The target was the bacterial SOS-response repressor and protease LexA, in a sequence that may cover only one domain: MLALSIVLKENRTNSNLSQEELAYRSNLDRIYISLLERGKRKPTLHALFSISSGLEIKTSDLIKQIESLL

The starting binder was a nanobody (VHH): QLQLVESGGGLVQPGGSLRLSCEASGFTFSLYSMYWYRQAPGKQRELVAFIFASGSTDYADSVKGRFTISRDNAKNTVYLQMNSLRPEDTAIYYCVTAEWTKTSATIYWGKGTPVTVSS

Here is the predicted structure of the unmutated complex.
């Protein structure tokens, strides 16, 4: 869970996005983004695609980043 | 060139404390998140704690309340204060940082500092 939370936080901050802005772009709840970044929620597959779209990166590349930290 | 040098490891009794340090060079330290990983003999490495460039922190559940990560940007140094140490905390501890790209992260590892918790 830490690997996903780190990848989300790093990509969001590197894109100069708040949790609220990423949630808006991803059509997700800001609280859901917060829970993911704190490692308190497992993401659905839909959420991963929505988040990667909001970050403007391929979902496969997001997963590759997560694997780099495992 | 990017370098991470850990120190402060050693032998300590259960319930004891150690403070690990990691001096960083070859990059703009204040802009990078810093991580502590550990690897016990025969086990997979695990992420223990991280501190964002902004200073916000988080921890693995196994160490919450006992370990504290901090940073001193003036000294290019990240610390891990380890309290209430247990035998299962025995591991080599690594200072880590990453360079992020859209497609990957390049992970940079220190050489490690061994910590042994035993009677």
């Amino acid at each position: 869970m830490l690997a996903l939370s780190i990848v989300l936080k790093e990509n969001r901050t590197n894109s100069n996005l708040s949790q609220e802005e990423l949630a808006y772009r991803s059509n997700l709840d800001r609280i859901y983004i917060s829970l993911l970044e704190r490692g308190k929620r497992k993401p659905t597959l839909h959420a991963l695609f929505s988040i990667s779209s909001g970050l403007e990166i391929k979902t496969s590349d997001l997963i590759k980043q997560i694997e780099s930290l495992l | 060139q990017l370098q991470l040098v850990e120190s402060g490891g050693g032998l300590v009794q259960p319930g004891g404390s150690l403070r690990l340090s990691c001096e960083a060079s070859g990059f703009t330290f204040s802009l990078y998140s810093m991580y502590w990983y550990r690897q016990a003999p025969g086990k997979q490495r695990e992420l223990v704690a991280f501190i964002f460039a902004s200073g916000s922190t988080d921890y693995a559940d196994s160490v919450k309340g006992r370990f504290t990560i901090s940073r001193d940007n003036a000294k290019n140094t990240v610390y891990l204060q380890m309290n209430s140490l247990r035998p299962e905390d025995t591991a080599i501890y690594y200072c880590v940082t990453a360079e992020w790209t859209k497609t990957s992260a390049t992970i940079y590892w220190g050489k490690g500092t061994p910590v042994t918790v035993s009677s």

All structures here were computer-generated, and every effect on binding was predicted from them rather than measured. Residues are numbered sequentially along each chain, without an antibody numbering scheme.

The site was mostly helical, combining the target's nonpolar Leu2, Ile6, Val7 and Leu69 with its charged Lys9 and Glu10 and polar Gln65 and Ser68. From the binder's CDR1 loop, Ser33 and Tyr35 hydrogen-bonded to target Glu10. CDR2 lay against target Leu2, Ile6 and Lys9, while CDR3 reached the helix bearing Gln65. The starting binder served as the first template, the design to be mutated and compared against until a variant bettered it.

In round 1, the W100K/T101Y variant had a weakened predicted interaction with the target. Binder Trp100 had rested against target Ile6, Val7, Glu10, Gln65 and Leu69, and the backbone of binder Thr101 had hydrogen-bonded to Gln65. The variant could not be placed reliably. Putting a charge on a largely nonpolar patch was a plausible cause, although the mutations were not separated.

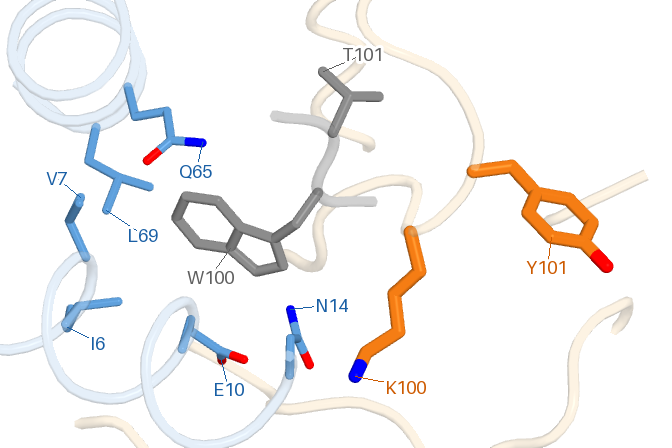
W100K/T101Y is laid onto the template's pose near target Ile6, Glu10 and Gln65, with old side chains gray, new ones orange and target residues blue. Dashes in these pictures mark polar contacts in a single prediction; a bond that most other predictions lack is treated as absent in the text.

When D58K/T101Y was modeled in round 2, the stability of the complex was essentially unaffected, and the template stayed. Binder Asp58 had only grazed target Leu2, Glu37 and Arg38, whereas lysine lay against Leu2 and Ser5 and hydrogen-bonded to the Glu37 backbone. Binder Tyr101 kept the bond to target Gln65, a reminder that backbone bonds can survive a change of side chain.

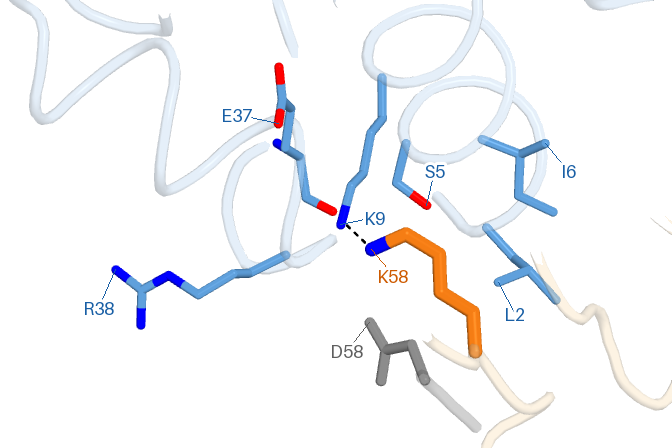
D58K is shown with target Leu2, Ser5, Glu37 and Arg38.

In round 3, D58L was set against the template, and its predicted binding was superior. The leucine settled against target Arg38, and binder Tyr35 gained contact with target Leu69. Arginine has a hydrocarbon stem beneath its charged tip, which may explain why a nonpolar neighbor suited it. D58L was carried forward.

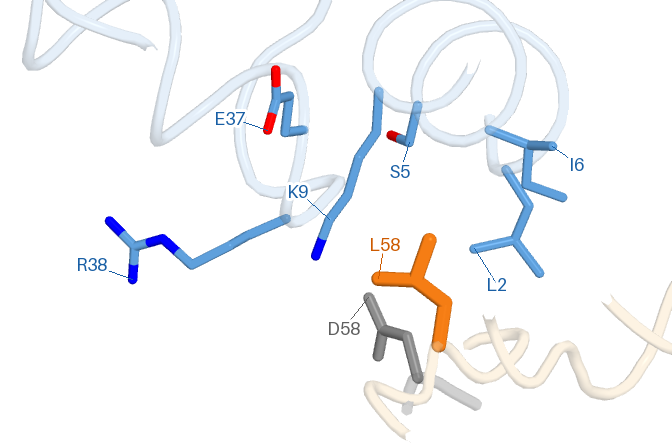
D58L is shown with target Leu2, Ser5 and Arg38.

Round 4 tried S33D/S56R, and binding dropped sharply, per the model. In the template, binder Ser33 and Ser56 hydrogen-bonded to target Glu10 and Lys9, respectively. The variant yielded no trustworthy pose. Each mutation put a like charge beside the former partner, so repulsion was a likely cause, though neither could be blamed alone.

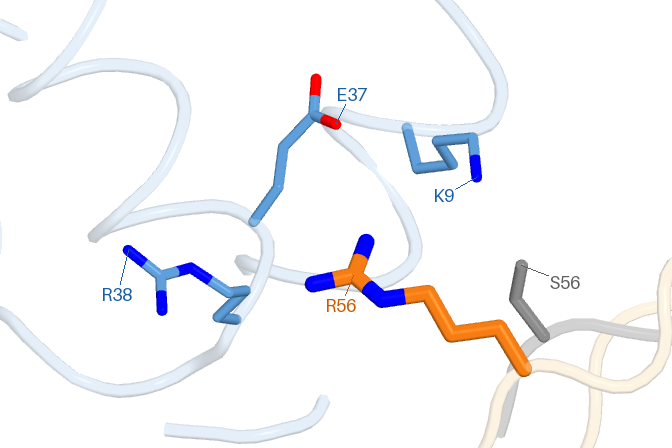
S56R is shown with target Lys9, Glu37 and Arg38.

The interaction made by S56D in round 5 kept roughly the predicted strength of the template. The hydrogen bond to target Lys9 became a salt bridge, but binder Lys102 lost its backbone bond to target Gln65. Gain and loss may have canceled, and exposed salt bridges often add little because both charges must shed water. The mutation was not retained in this round.

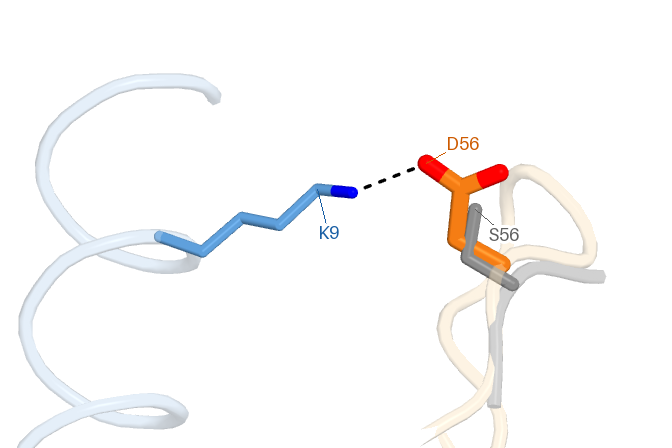
S56D is shown with target Lys9.

In the K102M variant of round 6, the predicted interaction was weakened. Binder Lys102, in CDR3, had made a backbone hydrogen bond to target Gln65, while methionine merely brushed Ile57, Asp61 and Gln65. Methionine is nearly as long as lysine but uncharged, so the charge may have helped position this loop near the target's acidic Glu56 and Asp61.

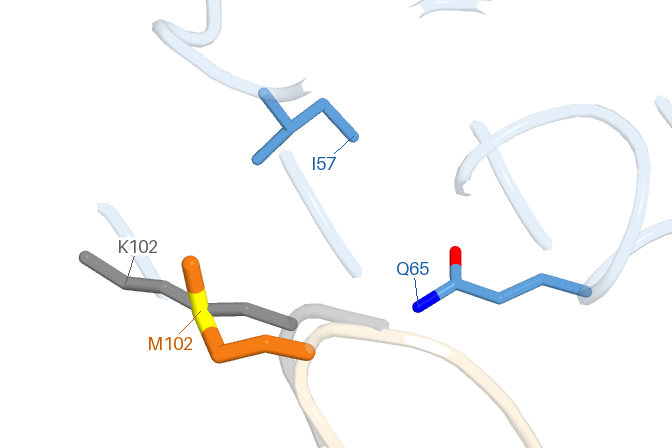
K102M is shown with target Ile57 and Gln65.

When W100F/A105V was modeled in round 7, the complex was stabilized. Binder Phe100 kept tryptophan's contacts with target Val7, Glu10 and Gln65 but gave up Ile6 and Leu69. Binder Ala105 had scarcely reached target Gln65 and Ser68, whereas valine packed against Gln65, and binder Lys102 regained contact with target Ile57. The smaller ring and larger neighbor may have fitted better together, and both entered the template.

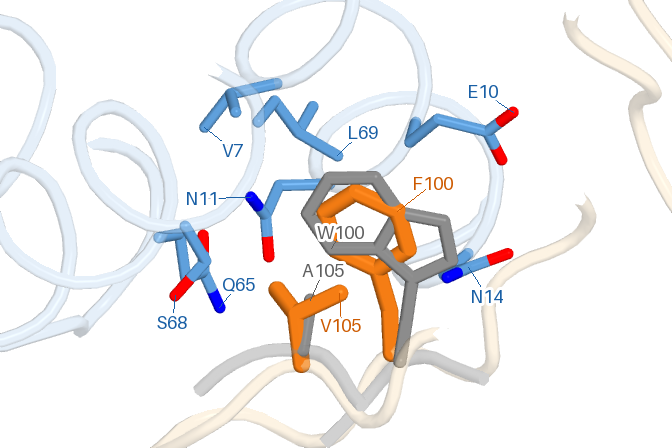
W100F/A105V is shown with target Val7, Glu10, Gln65 and Ser68.

Set against this template in round 8, S33N/K102A was far inferior in predicted binding. Binder Asn33 still hydrogen-bonded to target Glu10, although binder Phe52 lost contact with that residue. Binder Ala102 made a backbone bond to target Gln65 but lacked lysine's packing against Ile57. Either the bulkier residue at 33 or the missing lysine could have been responsible.

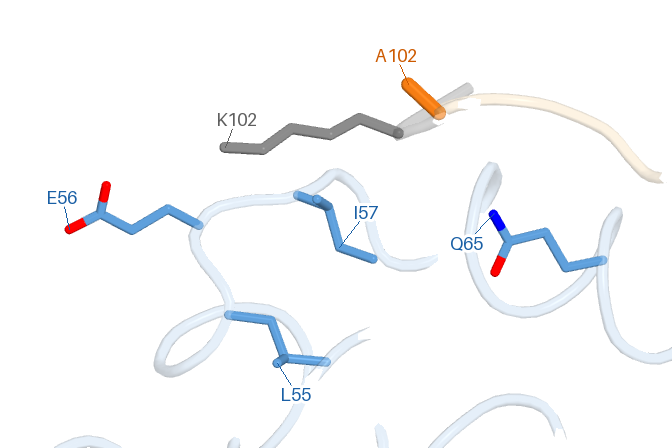
K102A is shown with target Glu56, Ile57 and Gln65.

Round 9 tried F52A, and binding rose, per the model. Binder Phe52, in CDR2, had touched target Ile6, Lys9 and Glu10, while alanine reached only Lys9. The contacts did not explain the gain, though the ring may have crowded the helix. F52A joined the template.

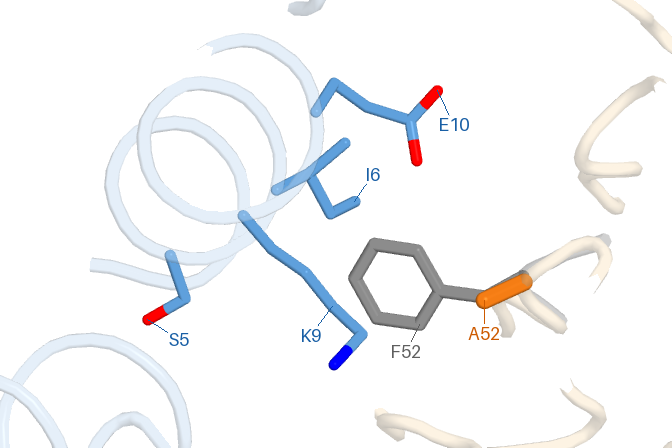
F52A is shown with target Ile6, Lys9 and Glu10.

The interaction made by S56Y/V105H in round 10 lost a great deal of predicted strength. Binder Tyr56 leaned on target Lys9 instead of hydrogen-bonding to it, and bonded to Glu10. Binder His105 touched target Lys64 and Ser68, where valine had touched Gln65 and Ser68. Binder Phe100 also left target Val7 and Glu10, suggesting that the larger residues disturbed the surrounding fit.

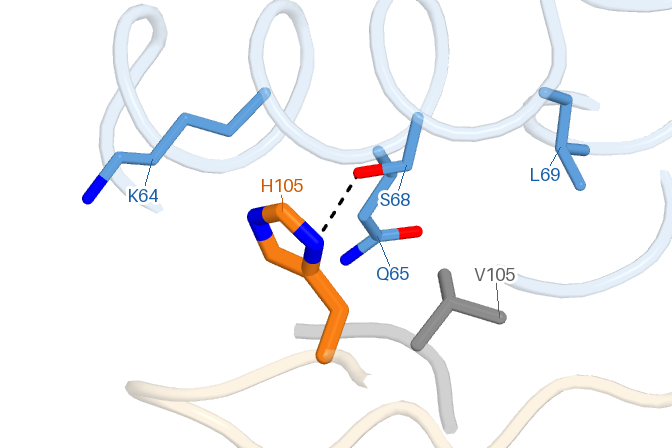
V105H is shown with target Lys64, Gln65 and Ser68.

In the K102L variant of round 11, the predicted interaction was greatly weakened. Leucine hardly reached target Ile57, against which lysine had rested, and the binder's framework Arg45 lost its hydrogen bond to the backbone of target Leu70. As with methionine, a nonpolar side chain seemed unable to replace lysine's combination of reach and charge.

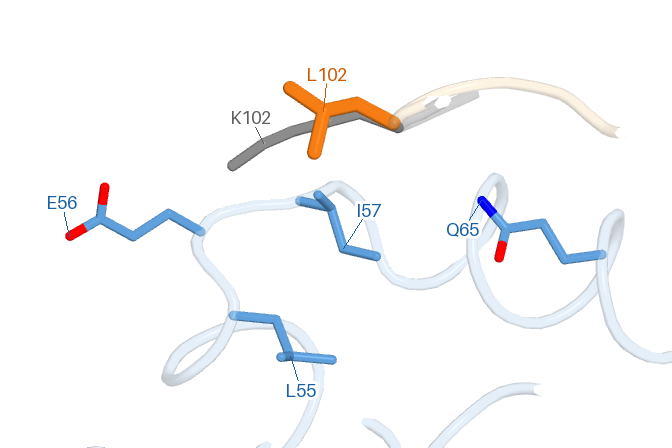
K102L is shown with target Glu56, Ile57 and Gln65.

When F100W was modeled in round 12, the complex was about as stable as before, so Phe100 stayed. Tryptophan recovered target Ile6 and Leu69, but binder Ile107 lost target Ser68 and Leu69. Either aromatic ring apparently served, which pointed to A105V as the likelier source of the gain in round 7.

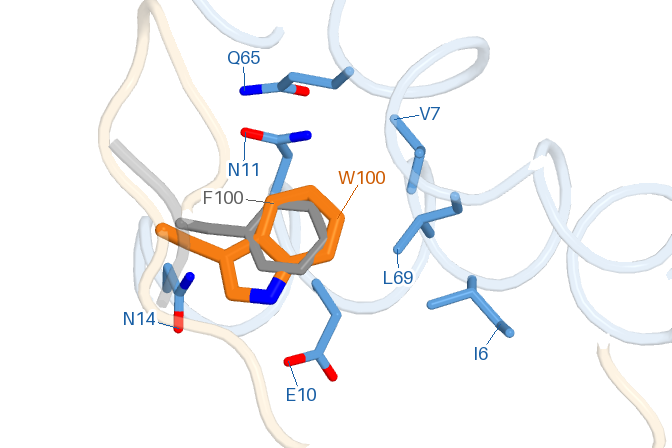
F100W is shown with target Ile6, Val7, Glu10, Gln65 and Leu69.

In round 13, L58H/K102V was compared with the template, and its predicted binding was far inferior. Binder Leu58 had nestled among target Leu2, Ser5 and Arg38, and binder Lys102 against target Ile57. No dependable pose emerged to show new contacts. The loss agreed with earlier replacements of Lys102, but histidine may also have contributed.

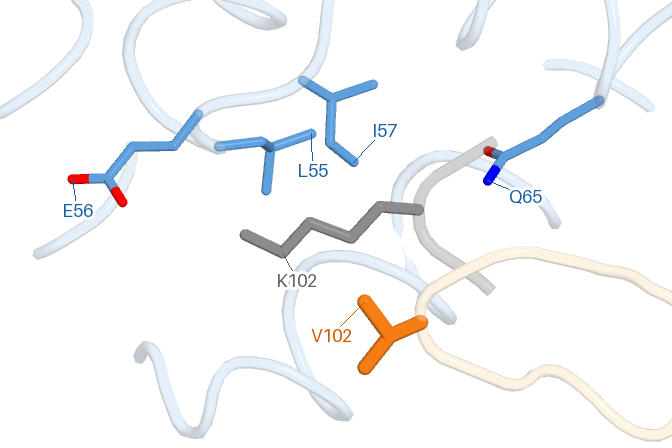
K102V is laid onto the template's pose near target Glu56, Ile57 and Gln65.

Round 14 tried V105R, and modeled binding dropped steeply. Arginine gave up valine's contacts with target Gln65 and Ser68, touching Leu69 and forming a salt bridge with Glu10 instead. Meanwhile binder Ser56 lost its bond to target Lys9, and binder Phe100 lost target Val7. The new charge pair probably cost more in disrupted fit than it returned.

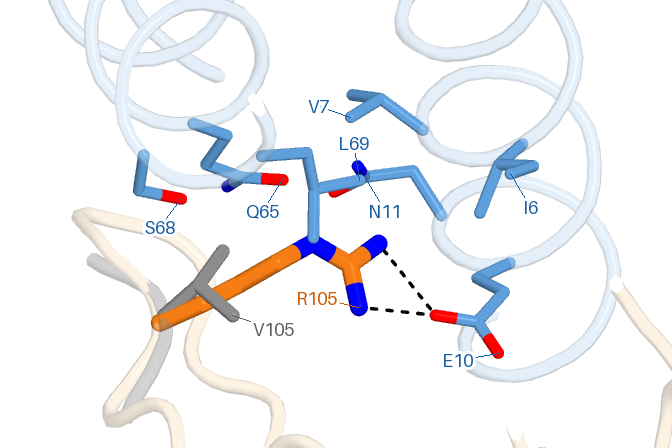
V105R is shown with target Glu10, Gln65, Ser68 and Leu69.

The interaction made by V105H alone, in round 15, lost predicted strength against the template. Histidine again exchanged target Gln65 for target Lys64, and binder Phe100, Thr103 and Ile107 lost target Val7, Asp61 and Leu69, respectively. A new salt bridge from binder Lys102 to target Glu56 did not compensate. The loss was milder than in round 10, suggesting that S56Y had added harm there.

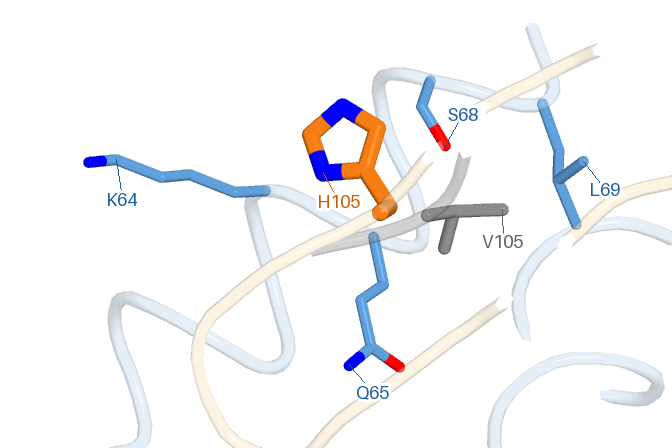
V105H is shown with target Lys64, Gln65, Ser68 and Leu69.

In the V105N variant of round 16, the predicted interaction was weakened. Asparagine replaced valine's packing with a hydrogen bond to target Ser68, and binder Thr103 and Ile107 lost their packing on the same helix. Asparagine is close to valine in size, so shape and nonpolar character probably mattered as well as bulk.

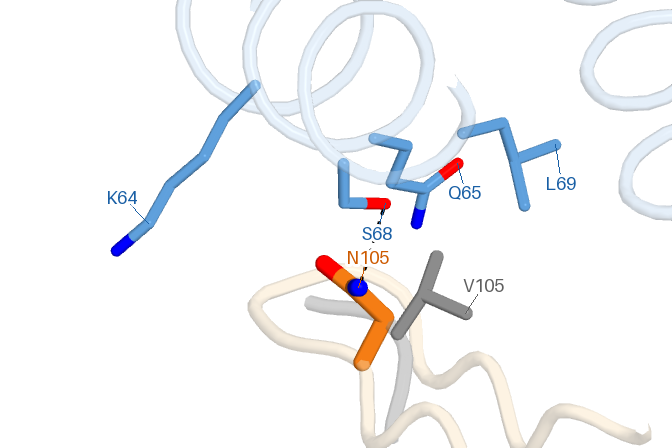
V105N is shown with target Gln65, Ser68 and Leu69.

When L58N/I107L was modeled in round 17, stability was little changed, and the template stood. Binder Asn58 kept target Leu2 and traded packing on Ser5 and Arg38 for hydrogen bonds to Lys9 and the Glu37 backbone. Binder Leu107 only skimmed target Ser68 and Leu69, where isoleucine had packed, while binder Arg45 gained packing against target Leu70. These exchanges appeared to balance.

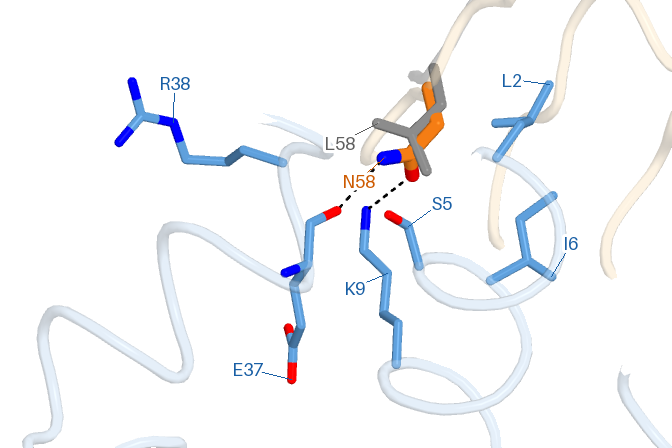
L58N is shown with target Leu2, Lys9, Glu37 and Arg38.

In round 18, S56D/I107L was set against the template, and its predicted binding was superior. Binder Asp56 turned the hydrogen bond with target Lys9 into a salt bridge. Binder Leu107 again sat loosely by target Ser68 and Leu69 as binder Arg45 packed against target Leu70. Each mutation had appeared in a neutral variant on a different background, so the credit went to the pair, and both were kept.

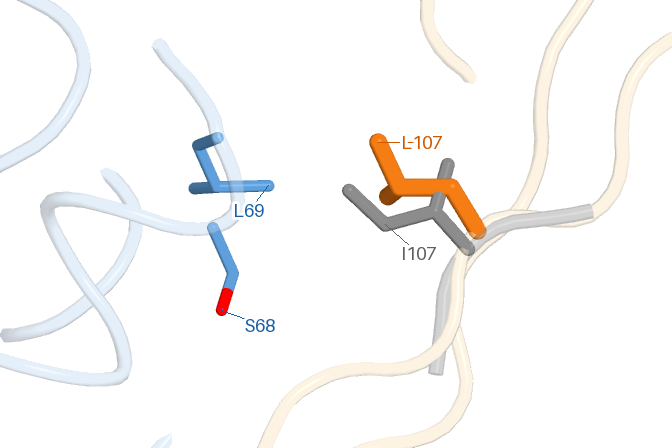
I107L is shown with target Ser68 and Leu69.

The best design overall carried F52A/S56D/D58L/W100F/A105V/I107L. Its interface was modeled with confidence, and its predicted binding was far better than that of the start.

Its sequence was: QLQLVESGGGLVQPGGSLRLSCEASGFTFSLYSMYWYRQAPGKQRELVAFIAASGDTLYADSVKGRFTISRDNAKNTVYLQMNSLRPEDTAIYYCVTAEFTKTSVTLYWGKGTPVTVSS

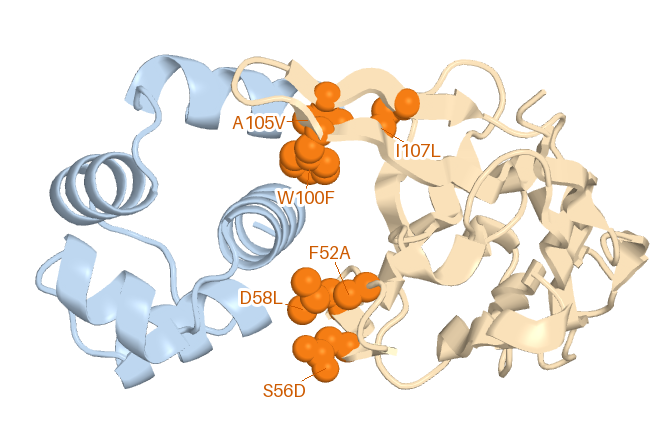
The whole final complex is shown with the target pale blue, the binder pale orange and the side chains that differ from the start as orange spheres.

Against this target, the predictions favored a binder whose CDR3 offered an aromatic ring at 100 for target Val7, Glu10 and Gln65, and a compact, nonpolar valine at 105 for target Gln65 and Ser68. They also favored lysine at binder position 102: every variant replacing it fared worse, although it showed no clear contact in the final model. In CDR2, they favored a small residue at 52, leucine at 58 against target Leu2, Ser5 and Arg38, and serine or aspartate at 56 facing target Lys9, with aspartate doing best alongside binder Leu107. Binder Ser33 supplied a hydrogen bond to target Glu10, while binder Tyr37 and Arg45 held the backbone at the target's C-terminal end. The choices to avoid were nonpolar replacements at 102, bulky or polar residues at 105 and, on the less certain evidence of paired mutations, a charge at 100 or like charges facing target Lys9 and Glu10.